# Mutating an antibody Fv against a bacterial Big-1 domain-containing protein

Target sequence: MVTVKVVWRDTGKPVKGSRVAIGFDGFTRGVTDSEYTDEDGEAHFDAEPGTGEVYVDGSTKHRGRISGRIVVYI

Starting Fv: VH: QVQLRESGPGLVKPSQTLSLTCTVSGDSVTNEDYNWNWIRQRPGRGLEWIGYIFARGRAVYNPSLRSRIAISLETAKNQLSLRLSSVSAADTAIYYCARDTDVQDGERDKRYIDFWGQGTLVTVSS VL: DIQMTQSPSSLSASVGDRVTITCRASHNINSKLNWYQQKPGKAPKLLIYAASTLQSGVPSRFSGSGSRTDFTLTISSLQPEDFAAYYCQQAFDLFFTFGQGTRLEIK

Predicted complex (target, then binder):
């Protein structure tokens, strides 16, 4: 399971309502479905850990290892 | 100036795979400022986004078609491709390739499709 | 998925008229809304991006406004060459969606 937490860069507060998707390296079907962030700024994915990219609102916000819980800033 | 041109068979039989190529000139398909899209328009209908591919080769697909789509880059020929499997009459459309400019500038991130190919008609018929 | 609904589906207007076309998103898309023009038999062409920024080479009679969910394309004085279909498109999500289109006909 992978959780992406989205926070505002200037305040560190969670961002509700962002669209999050993950693109894992070496896998065939492009990216995951988009998930909205909840009240805690979190989006949850039923996915195996791996390397790749995290996209928030259509923009790449993380490149590298994707496992457990990842915090990204906008 | 960037130019895009679609090519491929104009007629495809039901249940076969539709294959199209887009040749890009005036820009590199590996330039990370840009992403490369496929969009189609069924007769008398509006625009339907099929998917795009990032310059680094990761594709993003319309969820409603995702199981049937493959988009890839052929960087040596400066081309992108579309494969759409198991076609039916509902896949008859004009197919466009198009460039989107991807501005990643913090809070001012934006994307917009600024150049389109001329389109190619693909008919799915027995 | 973020759905984009345009109004009206079609309209007729005279040269010189002020025309407005609206686009409504099912979710907040901030200002990440683009407008395209498609003349009969031609590929689409970008008019406006980021809700209100006019693309280079597009006549100043075109303008865009709105944010969040409600957006408007305005043609301040309709010209004969503006007879076309118009589409909005959101680029907020990784998965793009277009509105169903608005067909503008000249009376």
């Amino acid at each position: 399971m992978v959780t992406v937490k989205v926070v505002w860069r200037d305040t560190g507060k969670p961002v509700k309502g962002s669209r999050v998707a993950i693109g894992f390296d070496g896998f065939t079907r492009g990216v995951t479905d988009s998930e909205y962030t909840d009240e805690d700024g979190e989006a949850h994915f039923d996915a195996e850990p791996g390397t790749g990219e995290v996209y928030v609102d259509g923009s790449t916000k993380h490149r590298g290892r994707i496992s457990g819980r990842i915090v990204v800033y906008i | 100036q960037v130019q895009l041109r679609e090519s491929g068979p104009g007629l495809v039989k039901p249940s076969q795979t539709l294959s199209l190529t887009c040749t890009v000139s005036g820009d590199s398909v590996t330039n990370e400022d840009y992403n490369w899209n496929w969009i189609r328009q069924r007769p008398g209908r509006g625009l339907e986004w099929i998917g795009y591919i990032f310059a680094r080769g990761r594709a993003v697909y319309n969820p409603s078609l995702r199981s049937r789509i493959a988009i890839s880059l052929e960087t040596a020929k400066n081309q992108l491709s579309l494969r759409l499997s198991s076609v039916s009459a509902a896949d008859t459309a004009i197919y466009y390739c198009a460039r989107d400019t991807d501005v990643q500038d913090g809070e001012r991130d934006k994307r917009y499709i600024d150049f389109w190919g001329q389109g190619t008609l693909v008919t799915v018929s027995s | 998925d973020i759905q984009m609904t345009q109004s009206p589906s079609s309209l007729s207007a005279s040269v010189g008229d002020r025309v407005t076309i609206t686009c409504r998103a099912s979710h907040n898309i901030n200002s990440k809304l683009n407008w395209y023009q498609q003349k009969p038999g031609k590929a689409p062409k970008l008019l406006i991006y980021a809700a209100s920024t006019l693309q280079s080479g597009v006549p100043s009679r075109f303008s865009g406004s709105g944010s969040r969910t409600d957006f408007t394309l305005t043609i301040s004085s309709l010209q004969p060459e503006d007879f076309a279909a118009y589409y909005c498109q959101q680029a907020f999500d990784l998965f793009f969606t277009f509105g169903q289109g608005t067909r503008l006909e000249i009376k």

The site spans several target strands and loops. Y55, V31 and nearby glycines offer packing surface, with charges at R19, D25, D33, E53 and K61. The starting Fv engages it mainly through CDR-H2 and CDR-L3. Numbering is sequential along each chain.

Nothing here is measured: all structures and binding effects are model predictions. Each round mutates the baseline, the best design so far, and its mutations are dropped unless the variant replaces that baseline.

## Round 1: light-chain K32R, D93Y and L94F

K32 grazes target D57. D93 forms a salt bridge with target R19 and a hydrogen bond to S34, while L94 packs against target Y55 and G58. Predicted affinity is lower, and the variant has no reliable pose. Losing the charge pair or crowding in two rings could be responsible.

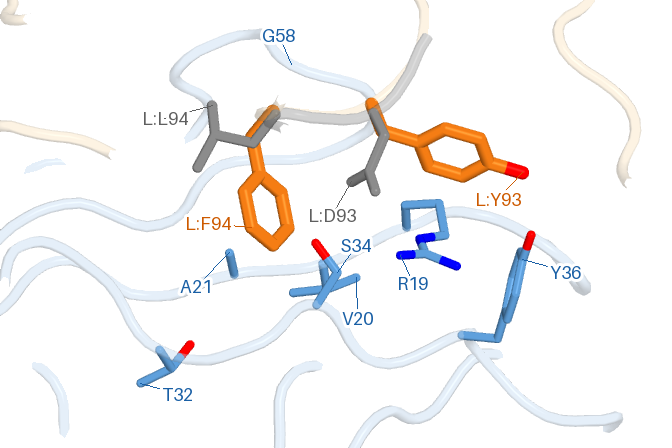
Light-chain D93Y and L94F overlaid on the baseline pose near target R19, S34 and G58, with old side chains gray, new ones orange and target residues blue. Here and below, any dashes link polar atoms that lie close in one sampled model; the text counts only contacts that most of the models share.

## Round 2: heavy-chain R58Q

R58 pairs with target D25 and E53, hydrogen-bonds to Y55 and the G23 and F24 backbone, and packs against G23, V31 and Y55. The mutation is expected to hurt, and the pose becomes uncertain. Neutral but polar, glutamine may serve neither the acidic neighbors nor the nonpolar ones well.

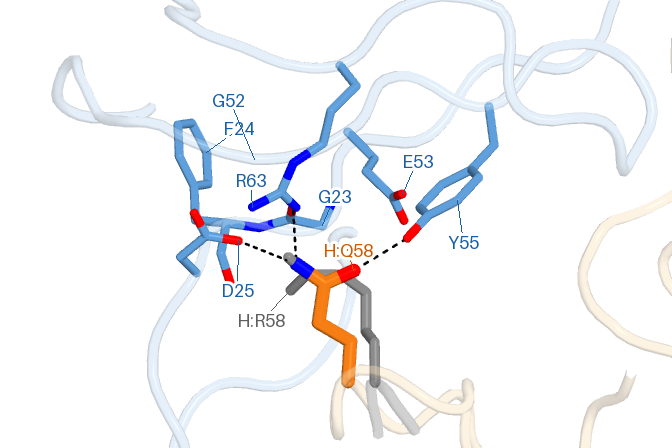
Heavy-chain R58Q near target G23, D25, E53 and Y55.

## Round 3: heavy-chain R56N and V103G, light-chain F92Y

R56 makes a salt bridge with target E53, and V103 has no lasting contact. F92 rests on target R19 and D57, its backbone hydrogen-bonded to that of G58. The variant comes out behind in the prediction, without a dependable pose. Giving up the E53 bridge is one possible cause among the three changes.

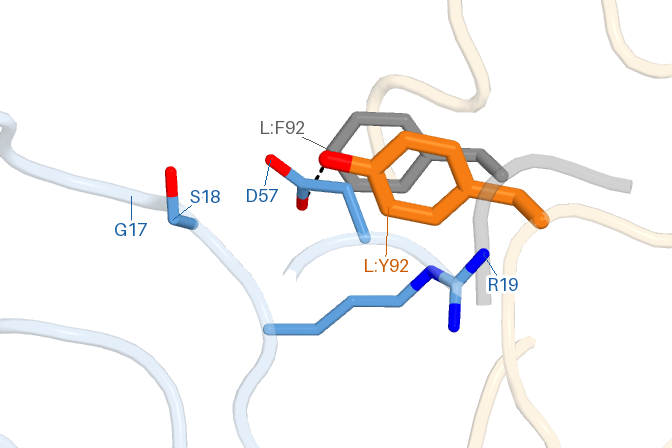
Light-chain F92Y beside target R19 and D57.

## Round 4: heavy-chain F54M, Q104S and R111S

F54 lies against target Y55. Q104 brushes target S59 and T60, and R111 brushes G58. The combination is computed to be unfavorable and cannot be placed confidently. Removing the ring from Y55 may matter, though no mutation is isolated.

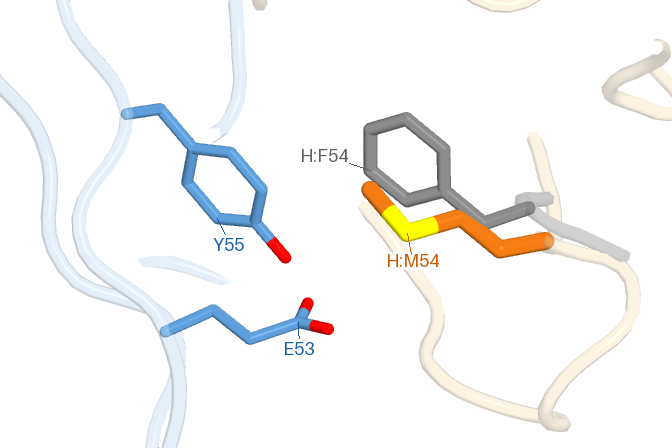
Heavy-chain F54M near target E53 and Y55.

## Round 5: heavy-chain R58V and A59Y, light-chain L94T

R58 holds its network around target D25 and E53, A59 skims target G30 and V31, and L94 covers target Y55 and G58. Predicted affinity is lower, with no clear binding pose. Valine and threonine may be too short to fill the vacated space, or tyrosine too large.

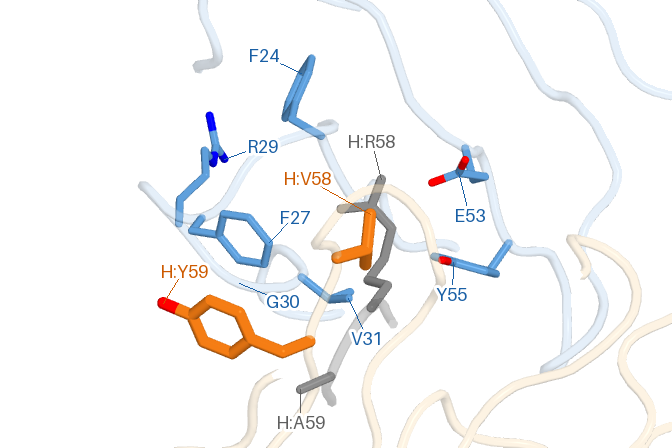
Heavy-chain R58V and A59Y near target G30, V31 and Y55.

## Round 6: light-chain F95R

F95 packs against target V31 and D33. Predicted affinity is much higher, and F95R enters the baseline. R95 hydrogen-bonds to the backbone of target V31 and T32, while light-chain H27 loses its hydrogen bond to target Y36. Exposed backbone carbonyls probably suit arginine's donors better than a ring that has none.

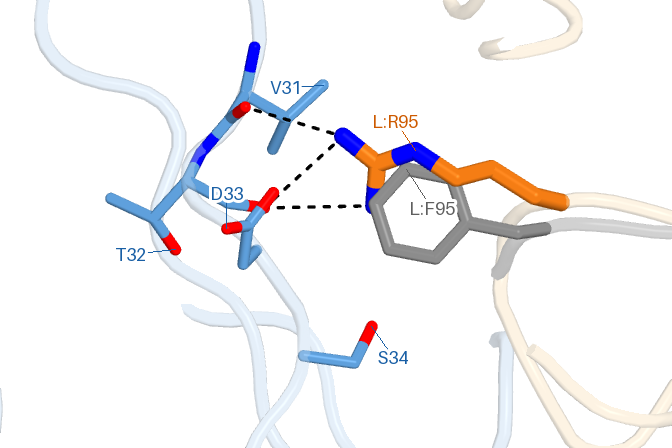
Light-chain F95R beside target V31, T32 and D33.

## Round 7: light-chain F92L

F92 supplies packing on target R19 and D57 and the backbone bond to G58. Leucine comes out behind in the prediction. It still touches R19 and D57 and adds Y36, and heavy-chain Q104 now packs on target S59, but the G58 bond is gone. A flat ring may fit against R19 better than a branched chain.

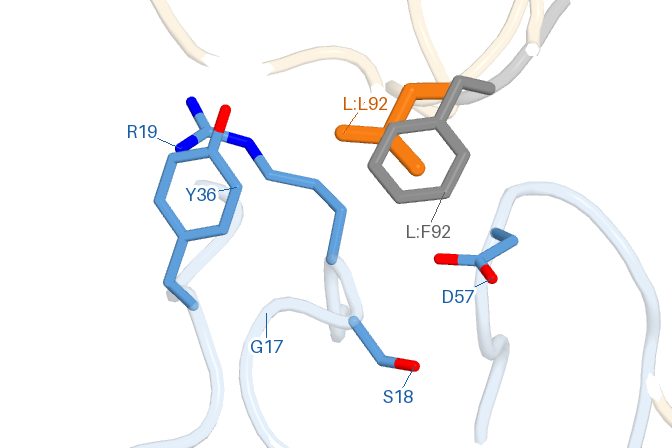
Light-chain F92L near target R19, Y36 and D57.

## Round 8: heavy-chain R56M, R58L and D109K

R56 pairs with target E53 and touches R63, while R58 pairs with target D25 and E53. D109 packs on target S59 and bridges to K61. Together the mutations are expected to hurt badly, and no reliable pose emerges. The likely problem is collective: both arginines leave the acidic patch, and a lysine is put near target K61.

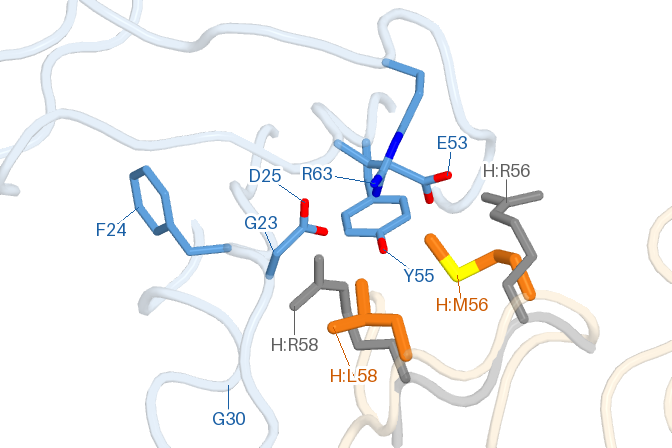
Heavy-chain R56M and R58L near target D25, E53 and R63.

## Round 9: light-chain K32R

K32 makes only glancing contact with target D57. Tested alone, K32R is computed to be strongly unfavorable. R32 packs on D57 and hydrogen-bonds to its backbone, and light-chain I2 gains contact with target R19. These added contacts do not explain the result.

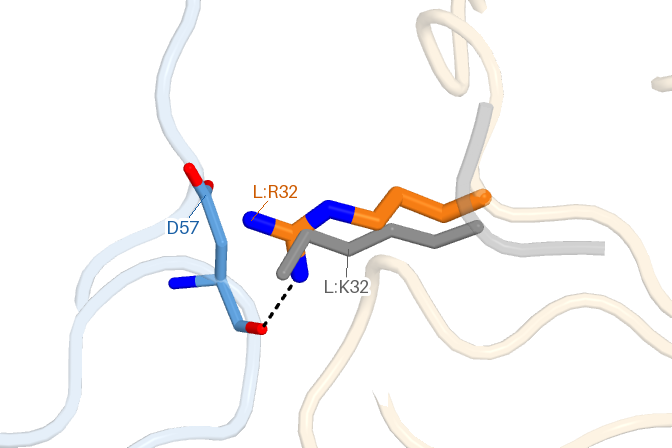
Light-chain K32R beside target D57.

## Round 10: heavy-chain R56L and R58Y, light-chain A91L

The two arginines engage target E53, with R58 also reaching D25. A91 just meets target D57 and G58. The variant falls far behind in the prediction and lacks a trustworthy pose. As in round 8, the acidic patch loses both partners, and extra bulk at 91 may add strain.

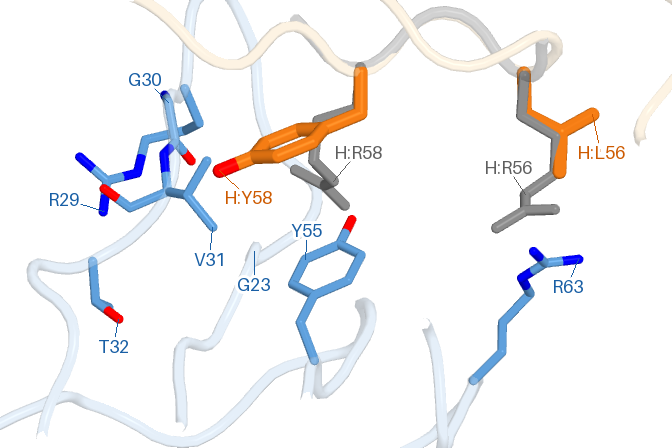
Heavy-chain R56L and R58Y overlaid on the baseline pose near target V31, Y55 and R63.

## Round 11: heavy-chain Y61D

Y61 touches target R29 in the starting design but has no persistent contact in the current baseline. The mutation is expected to help and is carried forward. D61 makes no lasting contact either, so the contacts leave the gain unexplained.

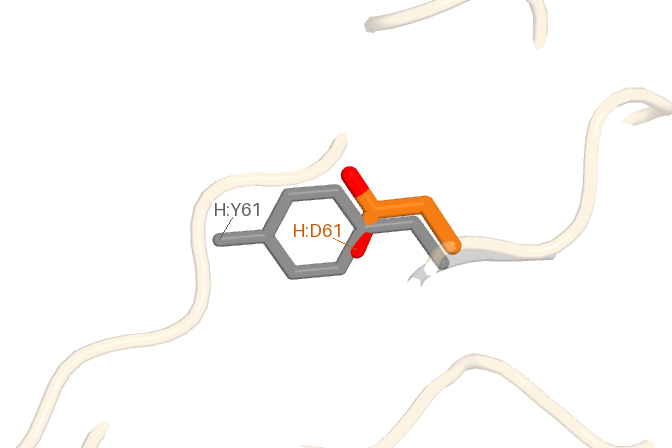
Heavy-chain Y61D, with no target residue close enough to draw.

## Round 12: light-chain F92I

F92 now lies against target S18, R19 and D57 and retains its G58 backbone bond. Predicted affinity is much lower. I92 loses S18 but keeps the rest. Light-chain I2 gains contact with target R19, and light-chain R95 gains a salt bridge to target D33. Since the G58 bond survives, the missing ring is the likelier cost.

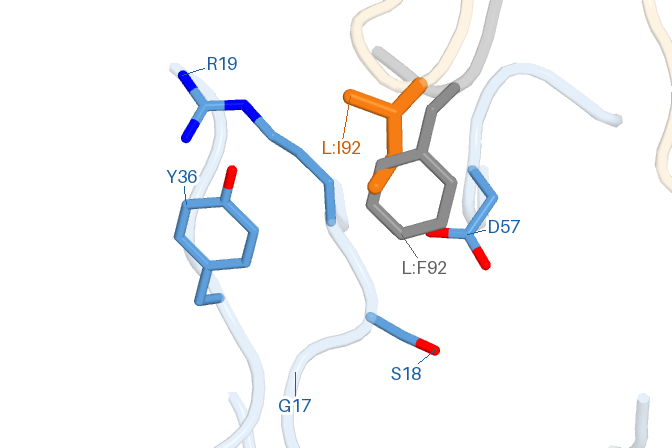
Light-chain F92I near target S18, R19 and D57.

## Round 13: heavy-chain R58K and V60L, light-chain F92M

R58 bridges target D25 and E53, V60 grazes target V31, and F92 covers target S18, R19 and D57. The set is computed to be very unfavorable.

K58 keeps packing on target G23 and V31 and bonding to the F24 backbone, but forms neither salt bridge. L60 packs on target V31, and M92 loses S18. Heavy-chain R111 gains a bond to the target G58 backbone, and light-chain I2 touches target R19. The result fits a preference for phenylalanine at 92, without isolating it.

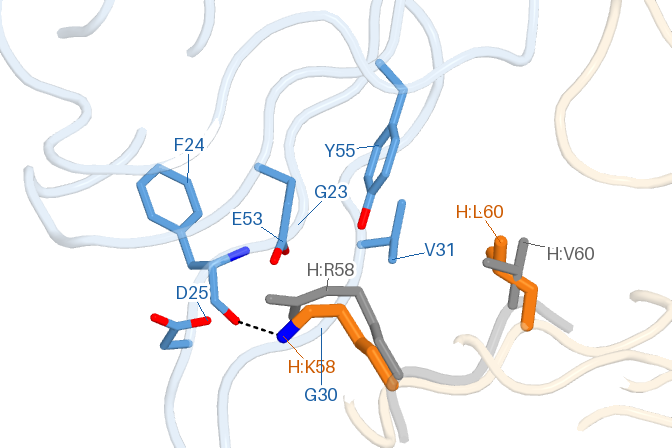
Heavy-chain R58K and V60L near target F24, D25, V31 and E53.

## Round 14: heavy-chain R56I and D109P, light-chain R95K

R56 and D109 form salt bridges with target E53 and K61, respectively, and R95 bonds to the target T32 backbone. This variant comes out well behind in the prediction, its pose unresolved. Two charge pairs are removed, and proline may also distort CDR-H3.

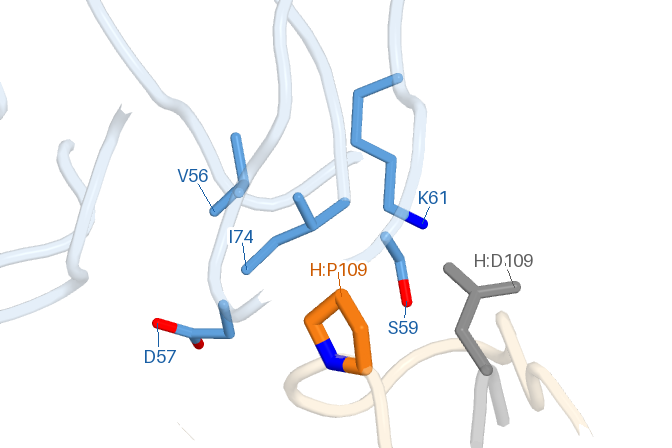
Heavy-chain D109P near target S59 and K61.

## Round 15: heavy-chain R111K

R111 sits at the edge of contact with target G58. Lysine is expected to hurt. K111 packs on G58, but heavy-chain D109 loses target S59 and K61, and heavy-chain R58 stops packing on target Y55. Arginine may support the loop shape that positions D109.

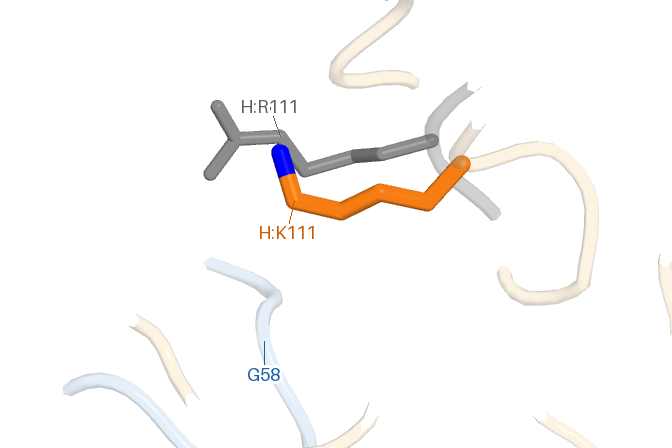
Heavy-chain R111K beside target G58.

## Round 16: heavy-chain R58L and K110Y, light-chain L94I

R58 has its salt bridges to target D25 and E53, plus hydrogen bonds and packing. K110 skims target S59, and L94 rests on target Y55 and G58. Predicted affinity is higher, and all three mutations join the baseline.

L58 packs against target G23, G30 and V31. I94 adds target A21 to its contacts, and Y110 has no stable contact. Heavy-chain R56 now packs on target E53 and hydrogen-bonds to Y55, while it and heavy-chain E32 lose contact with target R63. Light-chain H27 regains its bond to target Y36.

R56, absent when R58L appears in round 8, may take over the polar role and leave leucine to cover nonpolar surface. No single mutation can be credited.

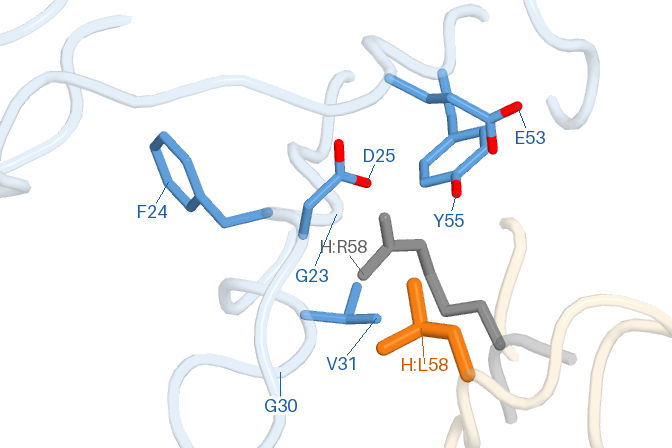
Heavy-chain R58L near target G23, G30 and V31.

## Round 17: heavy-chain E32Q and R111Q, light-chain D93N

E32 has no consistent target contact, and R111 lightly touches target G58. D93 pairs with target R19 and bonds to S34. Neutralizing all three is computed to be strongly unfavorable and leaves no credible pose. Asparagine cannot keep the R19 salt bridge, a plausible contributor, though losing R111 may matter too.

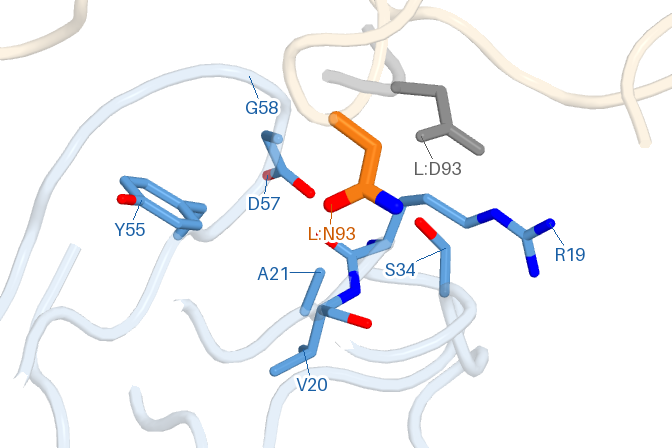
Light-chain D93N overlaid on the baseline pose near target R19 and S34.

## The final design

The best design is the round 16 variant, with heavy-chain R58L, Y61D and K110Y and light-chain L94I and F95R. Its interface is confidently modelled, and its predicted affinity is much higher than the starting Fv's.

Final Fv: VH: QVQLRESGPGLVKPSQTLSLTCTVSGDSVTNEDYNWNWIRQRPGRGLEWIGYIFARGLAVDNPSLRSRIAISLETAKNQLSLRLSSVSAADTAIYYCARDTDVQDGERDYRYIDFWGQGTLVTVSS VL: DIQMTQSPSSLSASVGDRVTITCRASHNINSKLNWYQQKPGKAPKLLIYAASTLQSGVPSRFSGSGSRTDFTLTISSLQPEDFAAYYCQQAFDIRFTFGQGTRLEIK

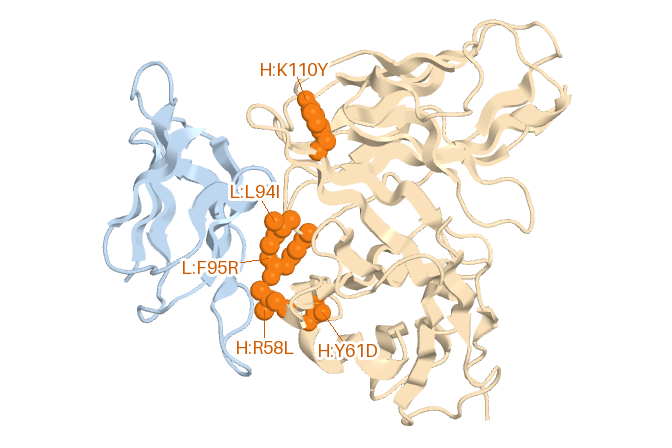
The final complex, with the target pale blue, the binder pale orange and side chains that differ from the start as orange spheres.

## What the predictions favor on this target

The clearest preferences are in light-chain CDR-L3: arginine at 95 to bond with the backbone at target T32, and phenylalanine at 92 against target R19 and D57. Light-chain H27 adds a hydrogen bond to target Y36.

The best design keeps complementary charges around the site. Heavy-chain R56 pairs with target D25 and E53, R66 with D33, and D109 with K61, while light-chain D93 pairs with target R19. Variants replacing R56, D109 or D93 all lose in the prediction, though always with other mutations present.

Nonpolar side chains cover the surface between them: heavy-chain F54 on target Y55, light-chain I94 on target A21, Y55 and G58, and heavy-chain L58 on target G23, G30 and V31. That leucine is favored only in a combination that retains R56. Aspartate at heavy-chain 61 is favored for reasons the contacts do not show.

The predictions argue against aliphatic residues at light-chain 92, glutamine at heavy-chain 58, and removing both arginines from the acidic patch. They also disfavor light-chain K32R and heavy-chain R111K, so keeping a charge or adding a contact is no guarantee of higher predicted affinity.